Designing a minibinder against a GntR family regulator

The target is a GntR family transcriptional regulator from Actinomycetota.

Target sequence: MAHDAVEHVEQPAPDAGSPAATGSGGVVRLADDVYRTLRDDILMGRLRPRDHLVEVDLAERLNVSRTPIRESLQRLAADGLIVSHRRRWVVYEHTIDEIKDIYEVRMALEGYAARLACQRATEEQVAALSAFFDARPQEPGRGNPTFVDFNTTFHQLITEAANNGYFQRLADSNRFYSFNIQLAQRYDLQDVTDSNQQHRAILDAIVGRDPDSAERAARAHVEFSLRLIVERLA

Starting binder: MKLKLTPEDREKLIELGAIYERNGGNLFPGSEDAVKIMYQLYRLQKKYGVEDLREIMQYAYELYKKYREENFSGRRRR

Predicted starting complex, target first:
Amino acid sequence: MAHDAVEHVEQPAPDAGSPAATGSGGVVRLADDVYRTLRDDILMGRLRPRDHLVEVDLAERLNVSRTPIRESLQRLAADGLIVSHRRRWVVYEHTIDEIKDIYEVRMALEGYAARLACQRATEEQVAALSAFFDARPQEPGRGNPTFVDFNTTFHQLITEAANNGYFQRLADSNRFYSFNIQLAQRYDLQDVTDSNQQHRAILDAIVGRDPDSAERAARAHVEFSLRLIVERLA
Amino acid sequence: MKLKLTPEDREKLIELGAIYERNGGNLFPGSEDAVKIMYQLYRLQKKYGVEDLREIMQYAYELYKKYREENFSGRRRR
Repeated sequence: MAHDAVEHVEQPAPDAGSPAATGSGGVVRLADDVYRTLRDDILMGRLRPRDHLVEVDLAERLNVSRTPIRESLQRLAADGLIVSHRRRWVVYEHTIDEIKDIYEVRMALEGYAARLACQRATEEQVAALSAFFDARPQEPGRGNPTFVDFNTTFHQLITEAANNGYFQRLADSNRFYSFNIQLAQRYDLQDVTDSNQQHRAILDAIVGRDPDSAERAARAHVEFSLRLIVERLA
Repeated sequence: MKLKLTPEDREKLIELGAIYERNGGNLFPGSEDAVKIMYQLYRLQKKYGVEDLREIMQYAYELYKKYREENFSGRRRR
């Protein structure tokens, strides 16, 4: 049995001989498209905290040259989603104190977004939110959709239904969502069940056009999630 | 599931399936496009009487895979 440790260490050594997009059948992507793909991978937990971001692998996966990859990695770093560690890019991992700070802001923003949705959501927006909730995952871990993807999209739908463009901009801040994979990995079956019951309470308040109840339910849900994460990380 | 799609709705579902694959085979594509995708799927779900958003999303993905195979298979060139 030969030693196989050599295949585990990969050193990205970009070559100056590949200047353009992949061959004639490939798709040339703008740096904005690459950035958004990688950002969404981080926010939805497909790239997890402390995962390494290797240019060659990303260029191959996304079928683009290394130049837009490098530009996107710099942009992700400027957003605080990745950091340089030991000469490699890694997905940033939040501390418990940072998570607490983020969740305090989320309670205020998501609470008020739910209140505005009660007042401003169209009937289509409310019905679509109900249909989306019906597709919710009922088990922890990775599924289709995963709980991470569902939770993020559920709150984005509420924010959109608030019909206030500044809320959309604030709620979509990369920093507020970059740790969702940490949250999902710490939930057990009861936690998913409890979280979905809380999502139901928010939805029911929006359907019933009860803004005080929607705001309270949304804040309580975010607060519950924070307490759970602190308990599981402690 | 087999739906009697208009040509316009077939094209729309194929586009949604392509987005689904681009995001790693997730039912919901990610933060920035997720709301737009969900409303498009919801409207098609309602139009065609599909009970579950998951079902119409999976249907869109299957249509896209078939479209890709028919138009971009390694053995066929235009």

All structures and binding outcomes here are computed predictions, not measurements.

1. Q: The starting binder is the first template, the best design so far. What does Y42W do in its helix 2? A: Predicted binding is essentially unchanged, so the template stays. Y42 rests on target A127, A128 and A131, while tryptophan covers target E124, A127 and A128. Small alanines leave room for a broad ring, and either aromatic seems to serve.

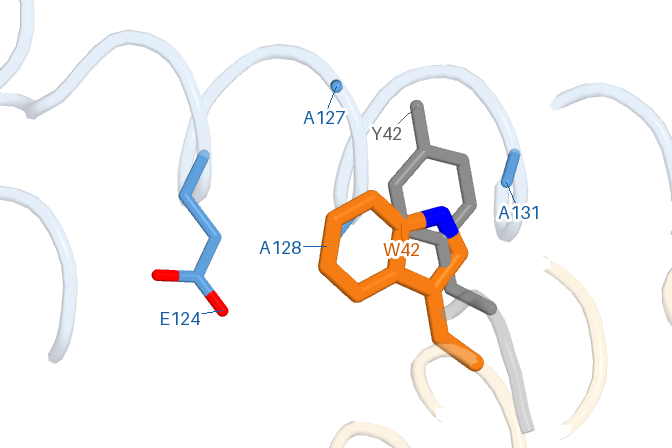
Binder change Y42W, with the old side chain gray, the new one orange, and target E124, A127, A128 and A131 blue. Dashes in these pictures mark polar contacts in a single prediction; only those that persist from model to model count as bonds in the text.

2. Q: What follows from L53V in helix 3? A: Predicted binding is greatly reduced, and leucine stays. L53 sits against target A131 and F132, whereas the valine variant cannot be placed reliably. Valine is also hydrophobic, but it may be too short, and it is less suited to a helix.

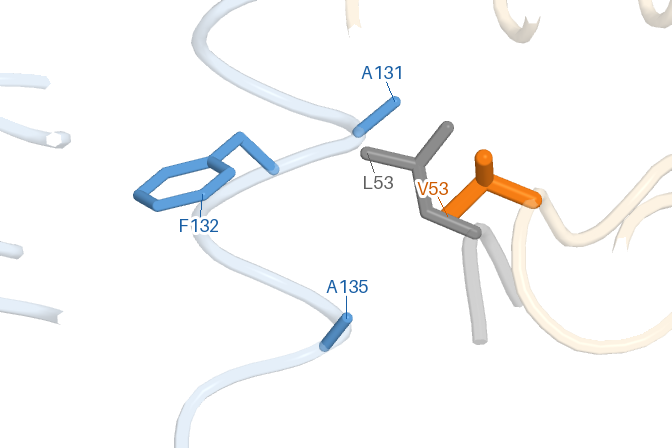
Binder change L53V beside target A131, F132 and A135.

3. Q: How does Y42N fare? A: It sharply reduces predicted binding and is discarded. Of the three target alanines under the tyrosine, asparagine retains only A128, and the binder shifts. Together with step 1, this suggests that the patch needs a large, mostly nonpolar cover.

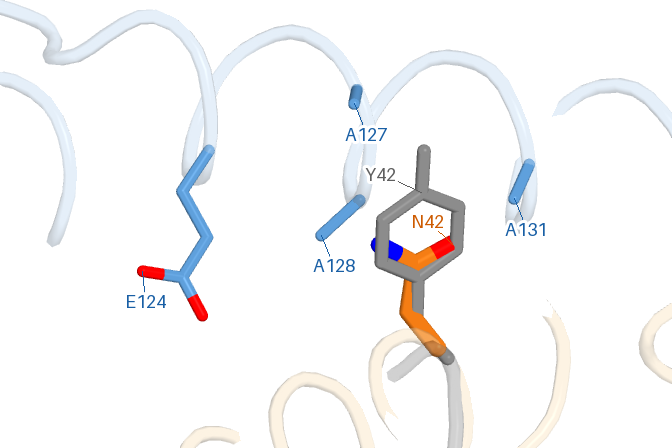
Binder change Y42N beside target E124, A127, A128 and A131.

4. Q: What about L53T? A: Predicted binding is greatly reduced, leaving the template as it was. Leucine packs against target A131 and F132, but threonine only grazes target A131 and A135. It has valine's short, branched shape plus a hydroxyl, so it probably lacks both reach and hydrophobic surface.

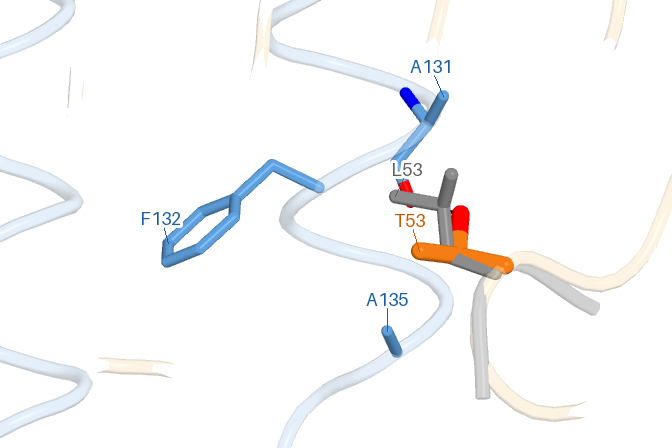
Binder change L53T beside target A131, F132 and A135.

5. Q: What is the effect of E32D + Y42N? A: The pair strongly reduces predicted binding, and neither change is kept. Binder loop residue E32 forms salt bridges with target R36 and R39. The shorter aspartate keeps only the latter and lies near the negative target D172. N42 again covers only target A128, and binder R43 loses its bridge to target E124. Since Y42N is costly alone, the share due to E32D is unclear.

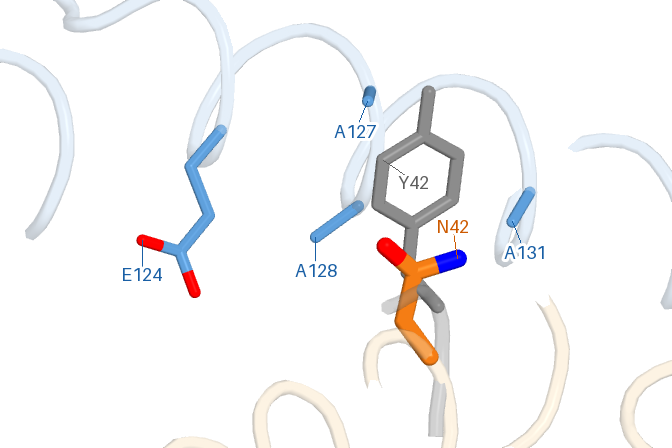
Binder change Y42N with target E124, A127, A128 and A131.

6. Q: How does the template respond to two loop changes, E32W + D52N? A: Predicted binding is greatly reduced, and both are dropped. No dependable pose emerges, so new contacts cannot be read. Tryptophan cannot make E32's salt bridges, while D52 only brushed target A135, but this step does not separate their effects.

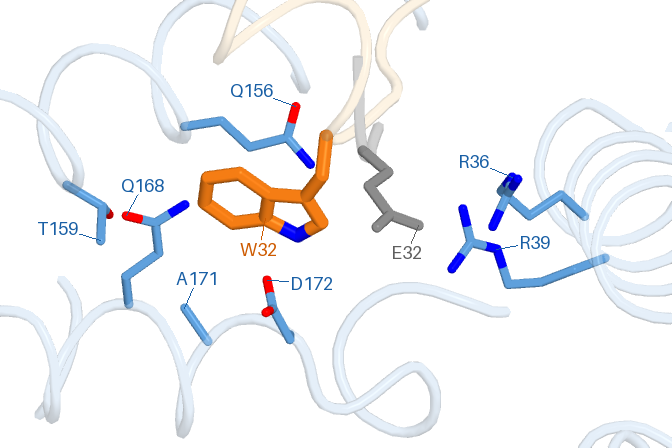
Binder change E32W among target R36, R39, Q156 and D172.

7. Q: What happens with L53H? A: Predicted binding is reduced by a wide margin, and leucine remains. The variant has no reliable placement. A polar ring plausibly suits target A131 and F132 poorly, and all three replacements point to a need for leucine's combination of length and hydrophobicity.

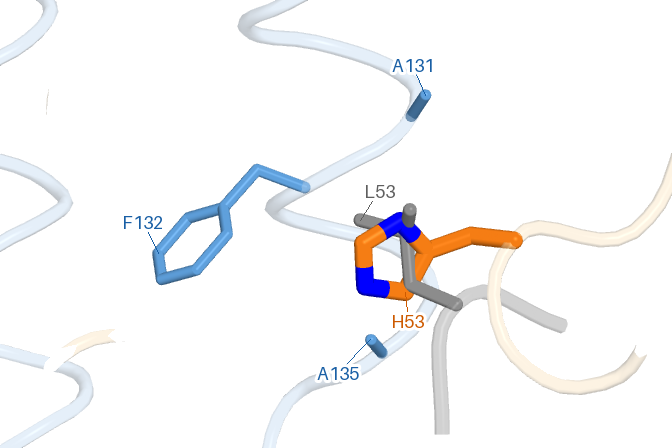
Binder change L53H beside target A131, F132 and A135.

8. Q: What comes of R22L + R54F, in helices 1 and 3? A: Predicted binding is reduced, so both arginines stay. Position 22 has no stable target contact before or after. R54 lies against target A135 and hydrogen-bonds to its backbone. Phenylalanine keeps the packing and adds target N144 and P145, but cannot make that bond. The lost bond may matter, though neither change is tested alone.

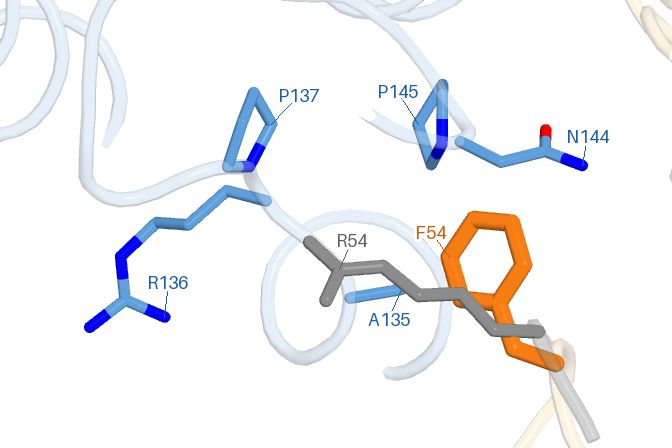
Binder change R54F near target A135, N144 and P145.

9. Q: What does N23R + Q45A do, in helices 1 and 2? A: Predicted binding is improved, and this design becomes the template. N23 had no lasting contact, but arginine forms a salt bridge with target D40, despite the positive target R39 nearby. Alanine gives up Q45's faint contact with target A131. As the binder shifts, its R22 also pairs with target D40 and gains a backbone hydrogen bond to target R46, while its R54 loses the bond to target A135. Engaging helix 1 is the likely benefit, although Q45A may contribute.

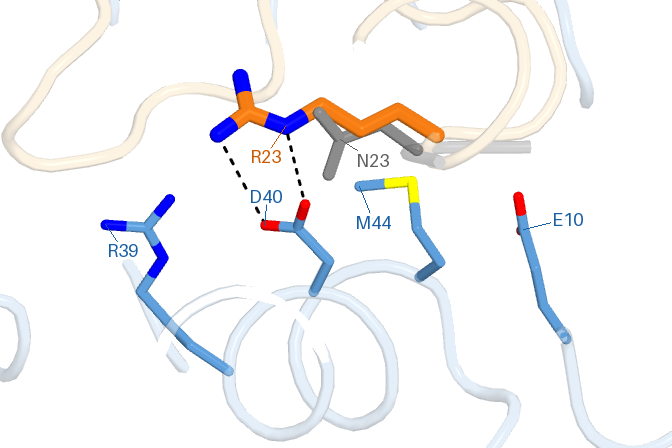
Binder change N23R near target R39, D40 and M44, with the old binder overlaid on the new pose.

10. Q: How does E32S affect this template? A: It improves predicted binding and is carried forward. In the template, E32 bonds with target Y35 and R39 but sits near the negative target D79. Serine instead makes a backbone hydrogen bond to target Y177. The pose shifts: binder R23 escapes target R39 and meets target L43, and binder N26 trades a hydrogen bond with target D149 for one with target N144. Relief of charge repulsion may outweigh the lost salt bridge.

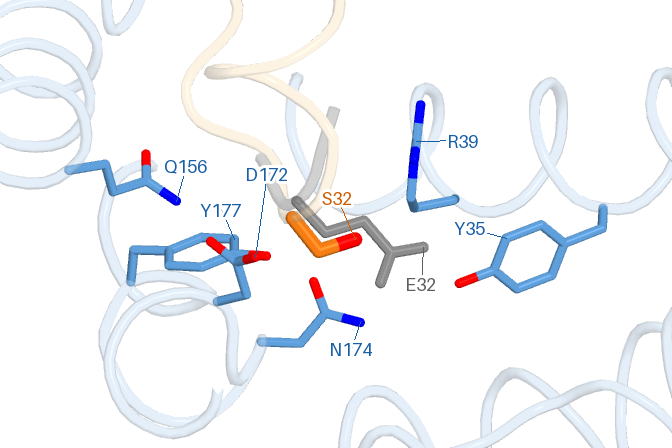
Binder change E32S near target Y35, R39 and Y177.

11. Q: What results from F28L + R43A? A: Predicted binding is sharply reduced, and the template stands. From the loop between helices 1 and 2, F28 nestles among target F132, A135, P137, F150 and T153. Leucine merely skims target D40 and D149 in a shifted pose. In helix 2, alanine removes R43's salt bridge to target E124. Either loss could be responsible.

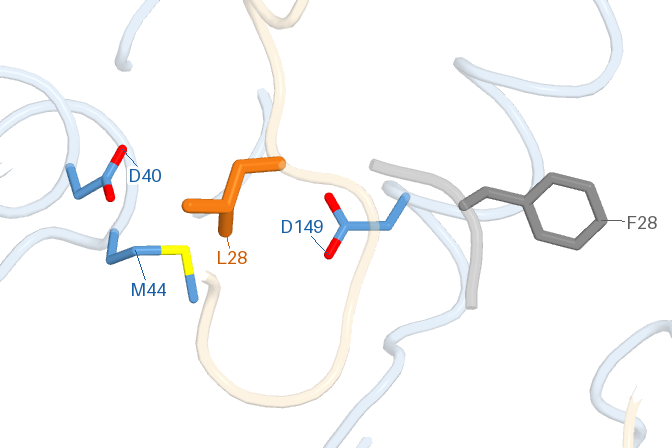
Binder change F28L near target D40, M44 and D149, with the old binder overlaid on the new pose.

12. Q: And N26Q + F28T, both in that loop? A: This pair greatly reduces predicted binding and is set aside. N26 hydrogen-bonds to target N144 and T146, whereas the longer glutamine only grazes the latter. Threonine makes just glancing contact with target F132, D149 and T153. It is probably too small to replace the ring, but the lost hydrogen bonds may count too.

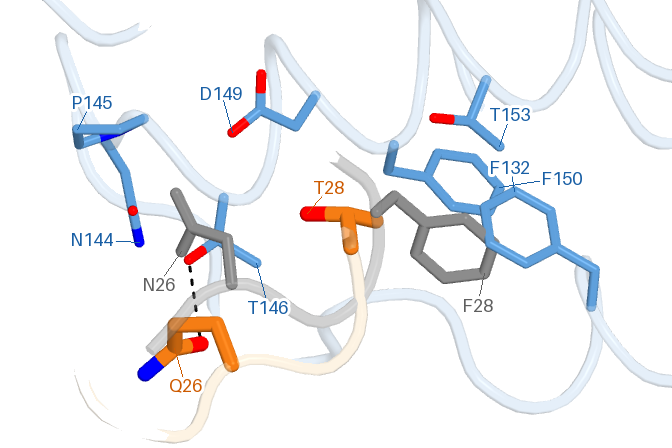
Binder changes N26Q + F28T near target F132, N144, T146, F150 and T153.

13. Q: How does F28N + R76Q turn out? A: Predicted binding is greatly reduced, and neither is retained. Position 76, in the binder's tail, has no persistent target contact in either form. N28 hardly reaches target D149 and T153, and the ring's packing is gone. F28N is thus the likelier cause, though it is not isolated.

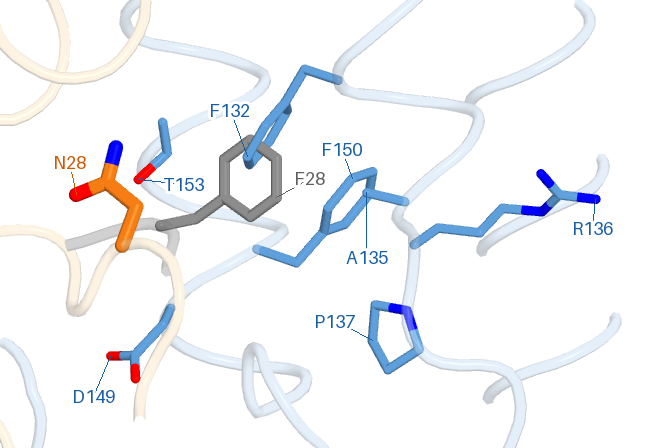
Binder change F28N near target F132, A135, P137, F150 and T153.

14. Q: What does the neighboring change P29E do? A: It reduces predicted binding, so proline stays. P29 only brushes target D149 and T153, while glutamate lies against target M44 and gains a backbone hydrogen bond to target D149. However, the binder moves and its R22 loses the bridge to target D40. Proline's rigidity may hold the loop in a useful shape.

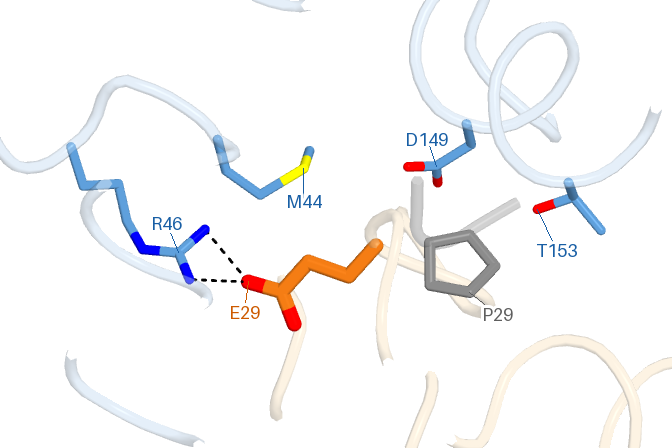
Binder change P29E near target M44, R46, D149 and T153.

15. Q: What is the effect of R22T? A: Predicted binding is greatly reduced, and arginine is kept. R22 lies along target R36, T37 and D40, with a salt bridge to the last and a backbone bond to target R46. Threonine holds none of these, and binder R23 loses its packing on target D40, L43 and M44. Though unengaged in step 8, R22 now appears to anchor helix 1.

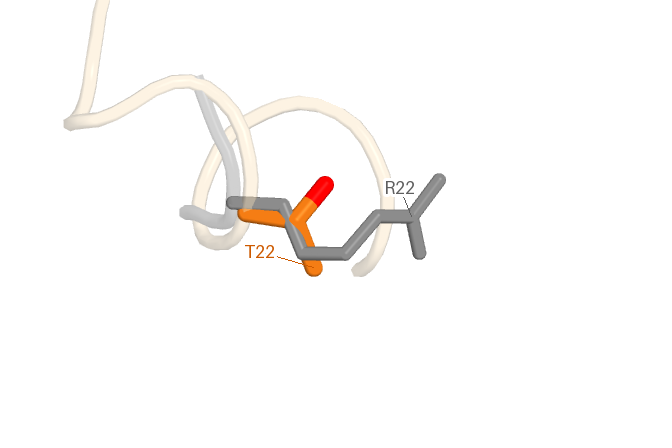
Binder change R22T, with the old binder overlaid on the new pose and no target residues drawn.

16. Q: What follows from the loop change S31T? A: Predicted binding is about the same, and the template keeps serine. Both residues make a backbone hydrogen bond to target Q156, which may explain the tolerance. Threonine's added packing against target R39 brings no clear benefit.

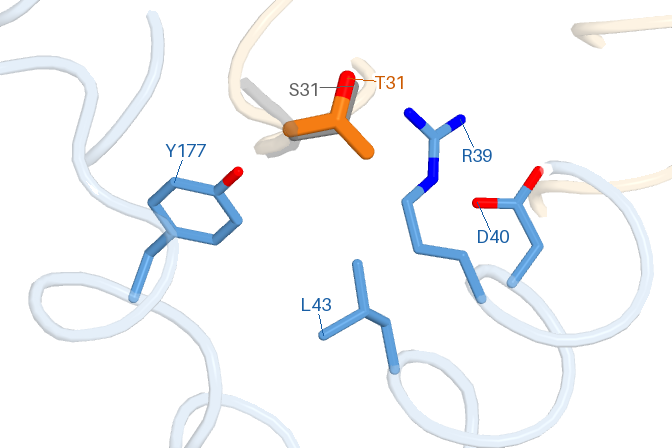
Binder change S31T near target R39, D40, L43 and Y177.

17. Q: How does N26L + M38I fare? A: Predicted binding is reduced, and the pair is not adopted. In helix 2, isoleucine contacts target F132 and L157 just as methionine does. Leucine meets target M44 and has a backbone bond to target N144, but loses target T146. The binder shifts, parting its R22 from target D40. The contacts point toward N26L, without excluding a cost from M38I.

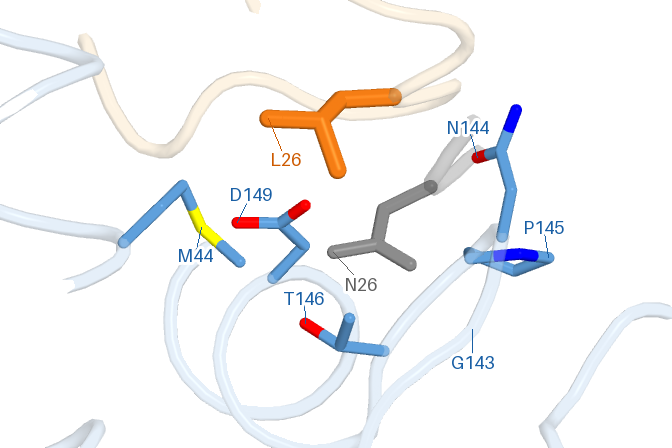
Binder change N26L near target M44, N144 and T146.

The best design is the template from step 10, carrying N23R + E32S + Q45A. Its predicted binding is greatly improved over the start, and its interface is modelled with confidence.

Final binder: MKLKLTPEDREKLIELGAIYERRGGNLFPGSSDAVKIMYQLYRLAKKYGVEDLREIMQYAYELYKKYREENFSGRRRR

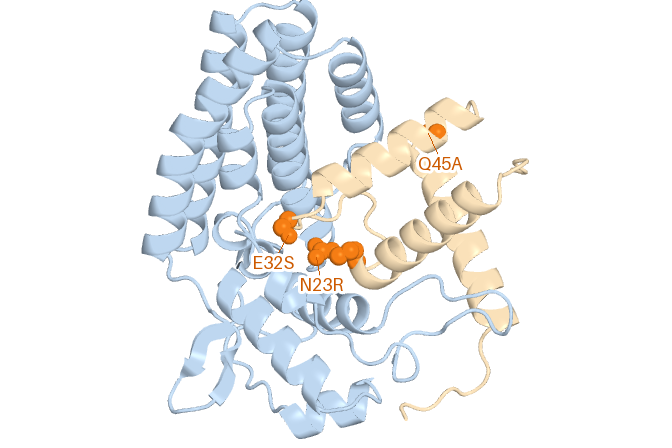
The whole final complex, with the target pale blue, the binder pale orange, and side chains that differ from the start as orange spheres.

The predictions favor a hydrophobic center built around target F132. Binder F28 fills the site between target F132, P137 and F150, an aromatic at 42 covers the alanines around target A128, and L53 meets target A131 and F132. Binder V35, M38 and Y39 extend this surface over target L157. Around it, the favored design has arginines at 22 and 23 facing target D40, R43 paired with target E124, and N26 hydrogen-bonded to target N144 and T146. Its loop keeps proline at 29, accepts serine or threonine at 31, and prefers serine to glutamate at 32 once helix 1 is engaged.

The predictions argue against short or polar residues at binder position 53, asparagine at 42, threonine at 22 and glutamate at 29. Smaller residues at 28 also look unfavorable, although each comes with a second change. Added local contacts do not appear to compensate when the binder's R22 is pulled away from target D40.